Q: What surface does this 63-residue minibinder cover on its target, a Roadblock/LAMTOR2 domain-containing protein from Ammoniphilus oxalaticus?

The target sequence is MVLLDEPIASVAVSRSNGSGDMNLNLLASFKDEATKAMFKEAITSAKKGVSKFAQTMPDYDVMIKYKGGLPIHAIHLWLGEKNERSVLVYMTEDQEAFLTTSKATNQLRKVLLEEERN

The starting binder is EEDFLFRYFSKEELKEIESVKEKTTKSGFKYIKVRFPDKSAALMFDNDEDLEYALELLRRLLQ

Co-folded model of the target and the binder:
Amino acid sequence: MVLLDEPIASVAVSRSNGSGDMNLNLLASFKDEATKAMFKEAITSAKKGVSKFAQTMPDYDVMIKYKGGLPIHAIHLWLGEKNERSVLVYMTEDQEAFLTTSKATNQLRKVLLEEERN
Amino acid sequence: EEDFLFRYFSKEELKEIESVKEKTTKSGFKYIKVRFPDKSAALMFDNDEDLEYALELLRRLLQ
């Protein structure tokens, strides 16, 4: 899955209200380099795959914000179980699913489930 | 500022734009939908100023 080759200013995450929308009530906004790098790696290492998740509600909405007024990337996330793949879809691109690595799922689970416990 | 378009589109794609529309989702998120002969793409912004600047730029390409 492709992101801009630009520094990420923040990664904003919310619970999804459905495909084709972005929930503006944020669960978290991450600005630390380690968390931004984790999201970047999880997204950019994801490969095209077949998924039926586009027919279900996403778990999270993810906004990748760059510096300097550049367009953002808006992504729907279906978070997998431990050691499974997760599904990523651009908010407006229909039916093209990207599958994360299982390592990326485990990293995403650590960050996102911790945020929900707070 | 034209530089951000080449981060998303090739020169050939920019010449083939058929339409440009502003969209607003149910939650109020605004973006630009760009239509080509065989596909569409979206440019998304977290503020109205950058969105309006990009919209103006894209509409000039349609002239």

A: It covers an exposed strand edge and the surrounding loops. The binder's third strand pairs with the backbone of target I72, between the target's G69–P71 loop and a greasy patch around M22 and M91. Charged target residues, including E6, D21 and K65, line the rim. All structures and binding effects here are computed, not measured. Each variant is compared with the template, the best design so far.

Q: What does F to Y at position 4 do?

A: It is predicted to be harmless, with no real gain, so the template stays. In the binder's first helix, F4 rests on target P71. Y4 keeps that contact and also reaches L70, but its hydroxyl finds no hydrogen-bond partner.

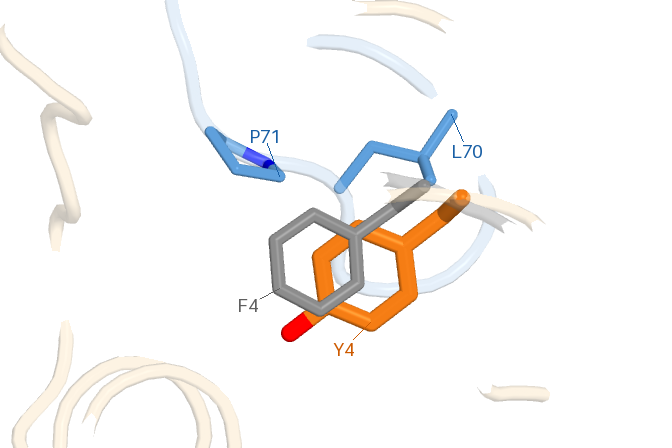
F to Y at position 4 beside target L70 and P71, with the old side chain gray, the new one orange and target residues blue. Dashes in these pictures mark polar contacts in a single prediction; the discussion ignores those that don't recur across predictions.

Q: And F to D at position 45?

A: That is predicted to be very harmful. F45, in the loop after the binder's third strand, lies against target P71, and with aspartate no reliable complex emerges. A small, charged group is probably a poor cover for proline's nonpolar ring.

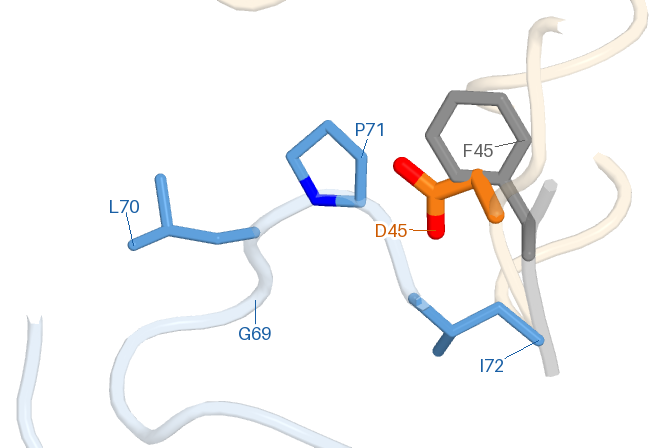
F to D at position 45, with target G69 through I72.

Q: What about Y to I at position 31, M to N at 44 and F to Q at 45?

A: This variant is far inferior by the score and has no dependable binding mode. In the template, the binder's Y31 touches target M91, M44 pairs with I72 while contacting A74 and M91, and F45 covers P71. Polar amides plausibly suit those greasy surfaces badly, though no single mutation can be blamed.

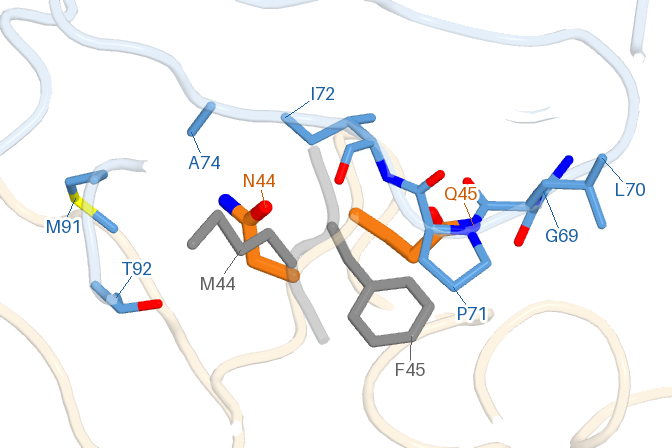
M to N at position 44 and F to Q at 45, laid onto the template's pose near target G69–I72, A74, M91 and T92.

Q: How does Y to I at position 8 fare?

A: It is predicted to improve binding and becomes the template. Y8, in the first helix, touches target L4, P71 and H73 and hydrogen-bonds to the P71 backbone. I8 keeps only the packing on P71. Meanwhile binder F4 moves from P71 to G69 and L70, R7 gains L70, and Y31 leaves M91. The smaller side chain may let the helix settle better along the target loop.

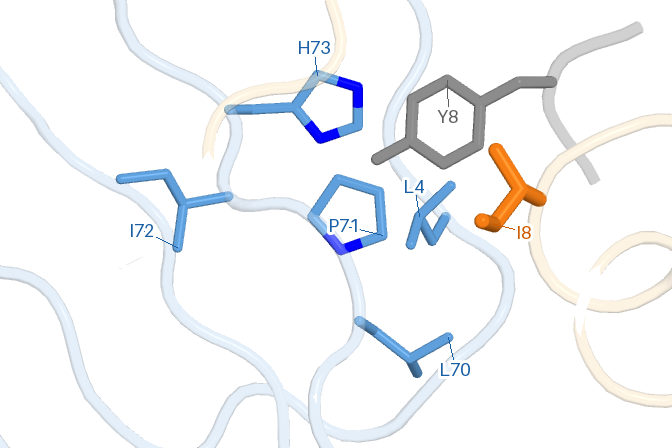
Y to I at position 8, with target L4 and L70 through H73.

Q: What happens with F to L at position 45?

A: The mutation is predicted to impair binding. Binder F45 now spans target L70 and P71, whereas leucine reaches only P71, and binder F4 loses G69. Being hydrophobic seems insufficient here, and the ring's breadth probably matters.

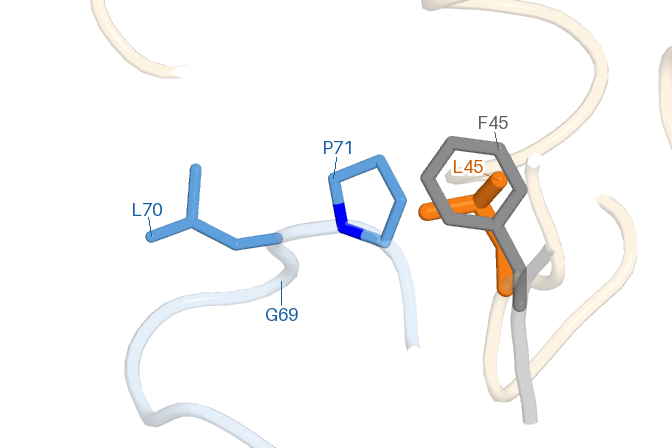
F to L at position 45, with target G69, L70 and P71.

Q: And A to H at position 41?

A: It is predicted to be neutral and is not kept. A41, in the binder's third strand, has no lasting target contact, and histidine only grazes Y90 and T92. Binder K23 gains a salt bridge to target E93 and A42 meets M91, without net benefit.

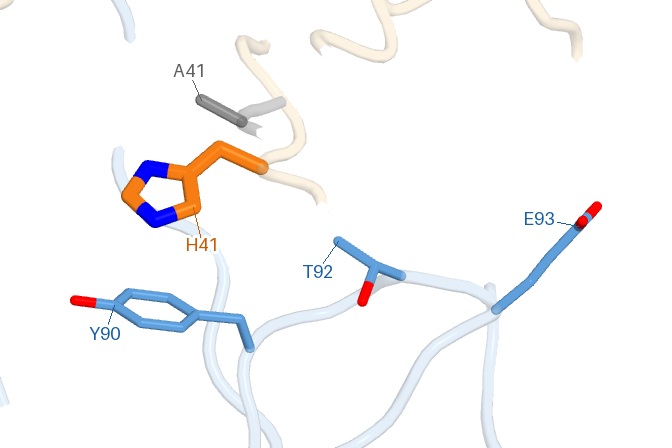
A to H at position 41, with target Y90, T92 and E93.

Q: What does R to F at position 7 do?

A: That variant is inferior by the score. From the first helix, R7 forms a salt bridge with target E6 and leans on L70. Phenylalanine touches E6 but cannot complement its charge, and it misses L70. Binder F4 also slips from G69 back to P71.

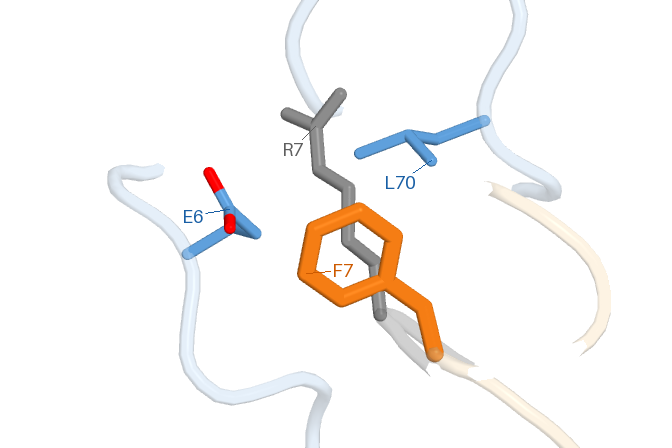
R to F at position 7, with target E6 and L70.

Q: And R to K at position 7?

A: Lysine is predicted to be harmless, though the template keeps arginine. K7 lies against target E6 and L70 without the salt bridge, so that bridge appears dispensable. A flexible, positive side chain that still reaches L70 may be enough.

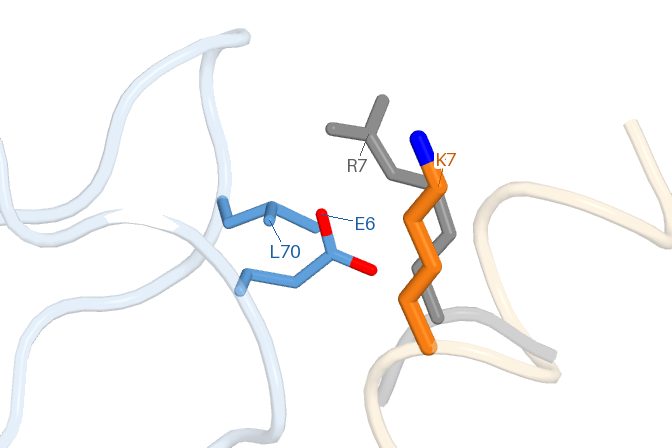
R to K at position 7, with target E6 and L70.

Q: What about S to N at position 27, M to H at 44 and F to I at 45?

A: Together they are predicted to impair binding severely, and no trustworthy placement is found. The binder's loop residue S27 normally hydrogen-bonds to target D21, while M44 and F45 sit on and beside the paired strand. Losing the ring at 45 is a plausible cause, but the three effects cannot be separated.

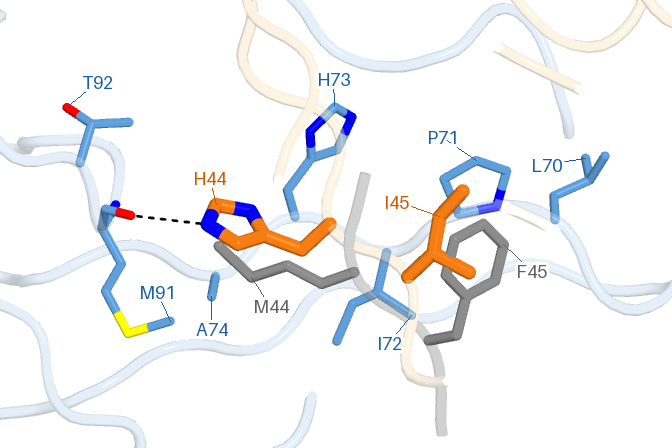
M to H at position 44 and F to I at 45, with target L70–A74, M91 and T92.

Q: How does D to N at position 50 fare?

A: The predicted effect is negligible, so the template stands. Both residues touch target G69 from the binder's third helix, and binder Y31 regains M91. Glycine offers no charge to pair with, which may explain the indifference.

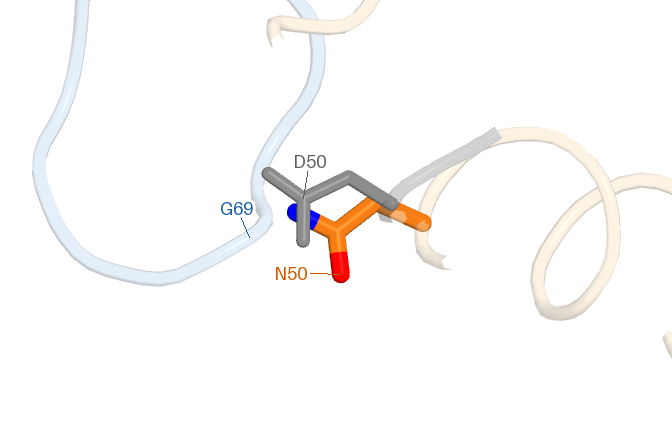
D to N at position 50, with target G69.

Q: And I to F at position 8?

A: It is predicted to be harmful. F8 still touches target P71, but binder F4 loses G69 and L70, and D46 loses its salt bridge to target K65. Like the original tyrosine, a ring here may be too bulky for the helix to seat well.

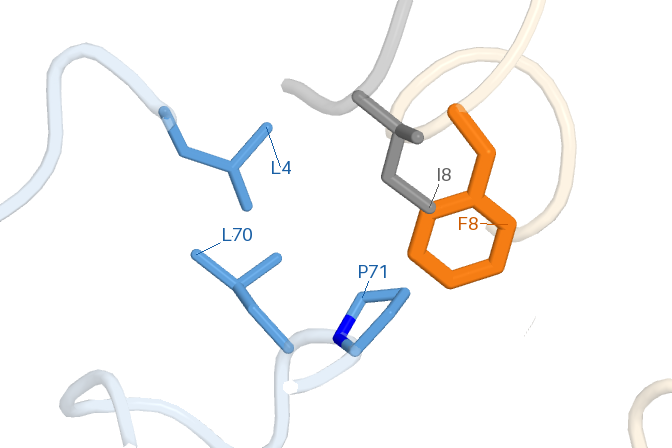
I to F at position 8, with target L4, L70 and P71.

Q: What about F to W at position 4, S to I at 27 and Y to W at 31?

A: The combination is predicted to be harmless, but is not adopted. Binder W4 covers target L70 and P71 instead of G69 and L70. I27 trades serine's hydrogen bonds to D21 for simple packing, and W31 reaches T92 and E93, where Y31 had no stable contact. Gains and losses may cancel.

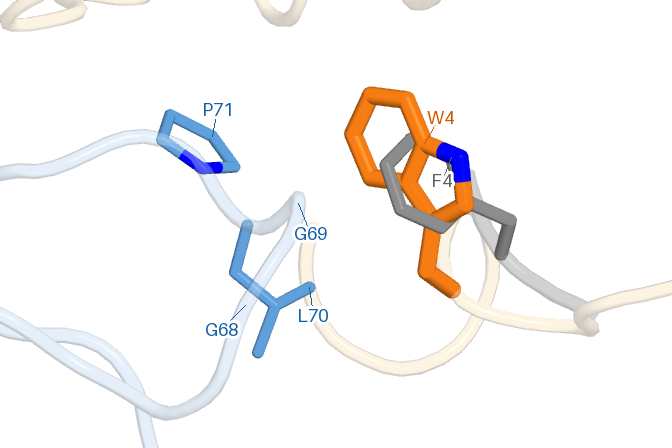
F to W at position 4, with target G68 through P71.

Q: And E to D at position 1, F to Y at 4 and K to R at 23?

A: This variant is superior by the score, and all three mutations enter the template. Binder Y4 keeps the packing on target G69 and L70 and adds a hydrogen bond to the G69 backbone. Positions 1 and 23 make no persistent target contact before or after. The new bond is an attractive explanation, since tyrosine lacked it when position 8 was also tyrosine, but this variant does not isolate it.

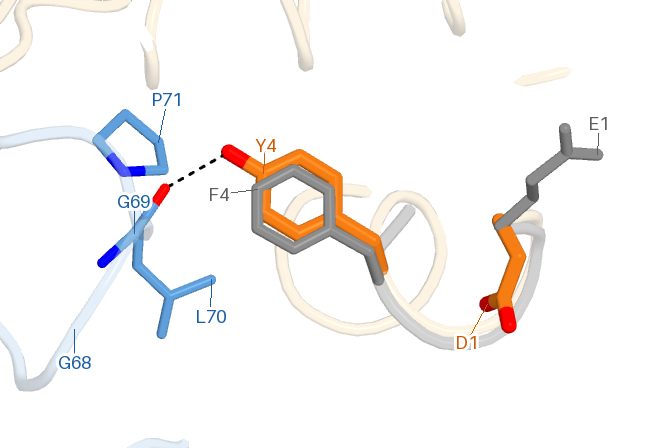
F to Y at position 4 and E to D at 1, with target G68 through P71.

Q: What follows from K to E at position 33, R to Y at 35 and F to K at 45?

A: They are predicted to be strongly harmful, and the binder shifts on the target. In its second strand, K33 has a salt bridge to target E93, whereas E33 only touches T92. Y35 brushes T92, where R35 had no firm contact. K45 abandons L70 and P71, and binder Y4 and R7 lose their bonds to G69 and E6. Both the charge reversal and the missing ring could contribute.

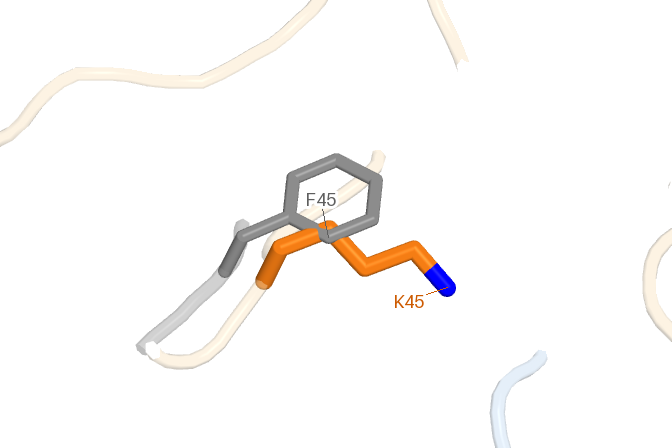
F to K at position 45, with the old binder laid onto the new pose and no target residue close enough to draw.

Q: And M to L at position 44?

A: It is predicted to be neutral, and methionine stays. L44 preserves the backbone pairing with target I72 and the contacts with A74 and M91, losing only M22. A similarly sized hydrophobic residue seems to serve equally well.

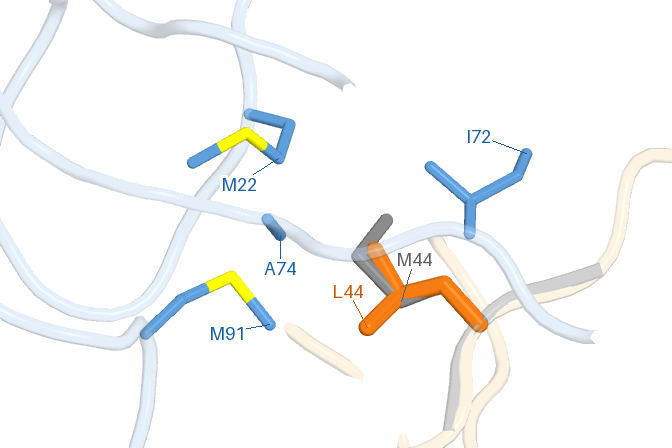
M to L at position 44, with target M22, I72, A74 and M91.

Q: What does F to I at position 29 do?

A: That is predicted to be helpful, and it joins the template. In the binder's second strand, F29 by now touches only target L24, while I29 contacts both M22 and L24. Isoleucine favors strands, and its compact shape may fit this nonpolar patch better.

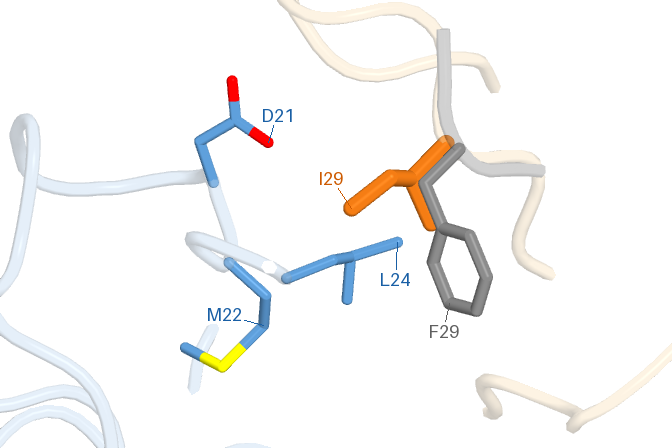
F to I at position 29, with target D21, M22 and L24.

Q: Which design is best overall?

A: That variant, which is far superior to the start by the score and has a confidently predicted interface. It carries D1, Y4, I8, R23 and I29.

Its sequence is DEDYLFRIFSKEELKEIESVKERTTKSGIKYIKVRFPDKSAALMFDNDEDLEYALELLRRLLQ

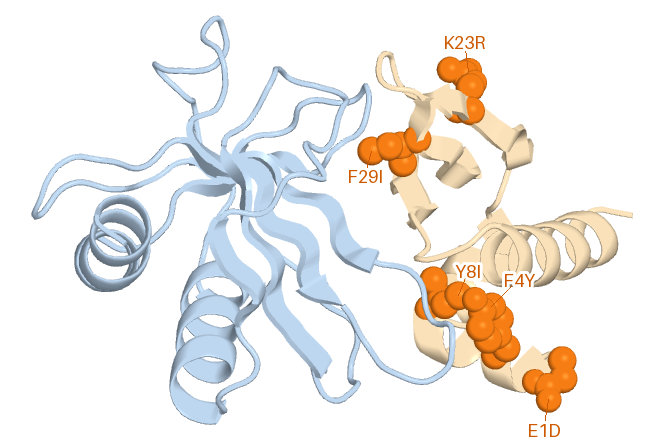
The final complex, with the target pale blue, the binder pale orange and side chains that differ from the start as orange spheres.

Q: What does this target want from a binder?

A: The predictions favor a hydrophobic core around the strand pairing with target I72: methionine or leucine at binder position 44, isoleucine at 29 against target M22 and L24, and phenylalanine at 45 across L70 and P71. Every variant replacing F45 scores worse. In the first helix, they favor compact isoleucine at 8 and an aromatic at 4, where tyrosine can hydrogen-bond to target G69.

At the rim, arginine or lysine at 7 suits target E6. The best design also pairs binder T25 and S27 with target D21, K33 with E93, S40 with D94 and D46 with K65, though none of those positions is tested alone. Positions 41 and 50 tolerate the mutations tried. The predictions argue against rings at 7 or 8, and against smaller, polar or charged side chains at 45.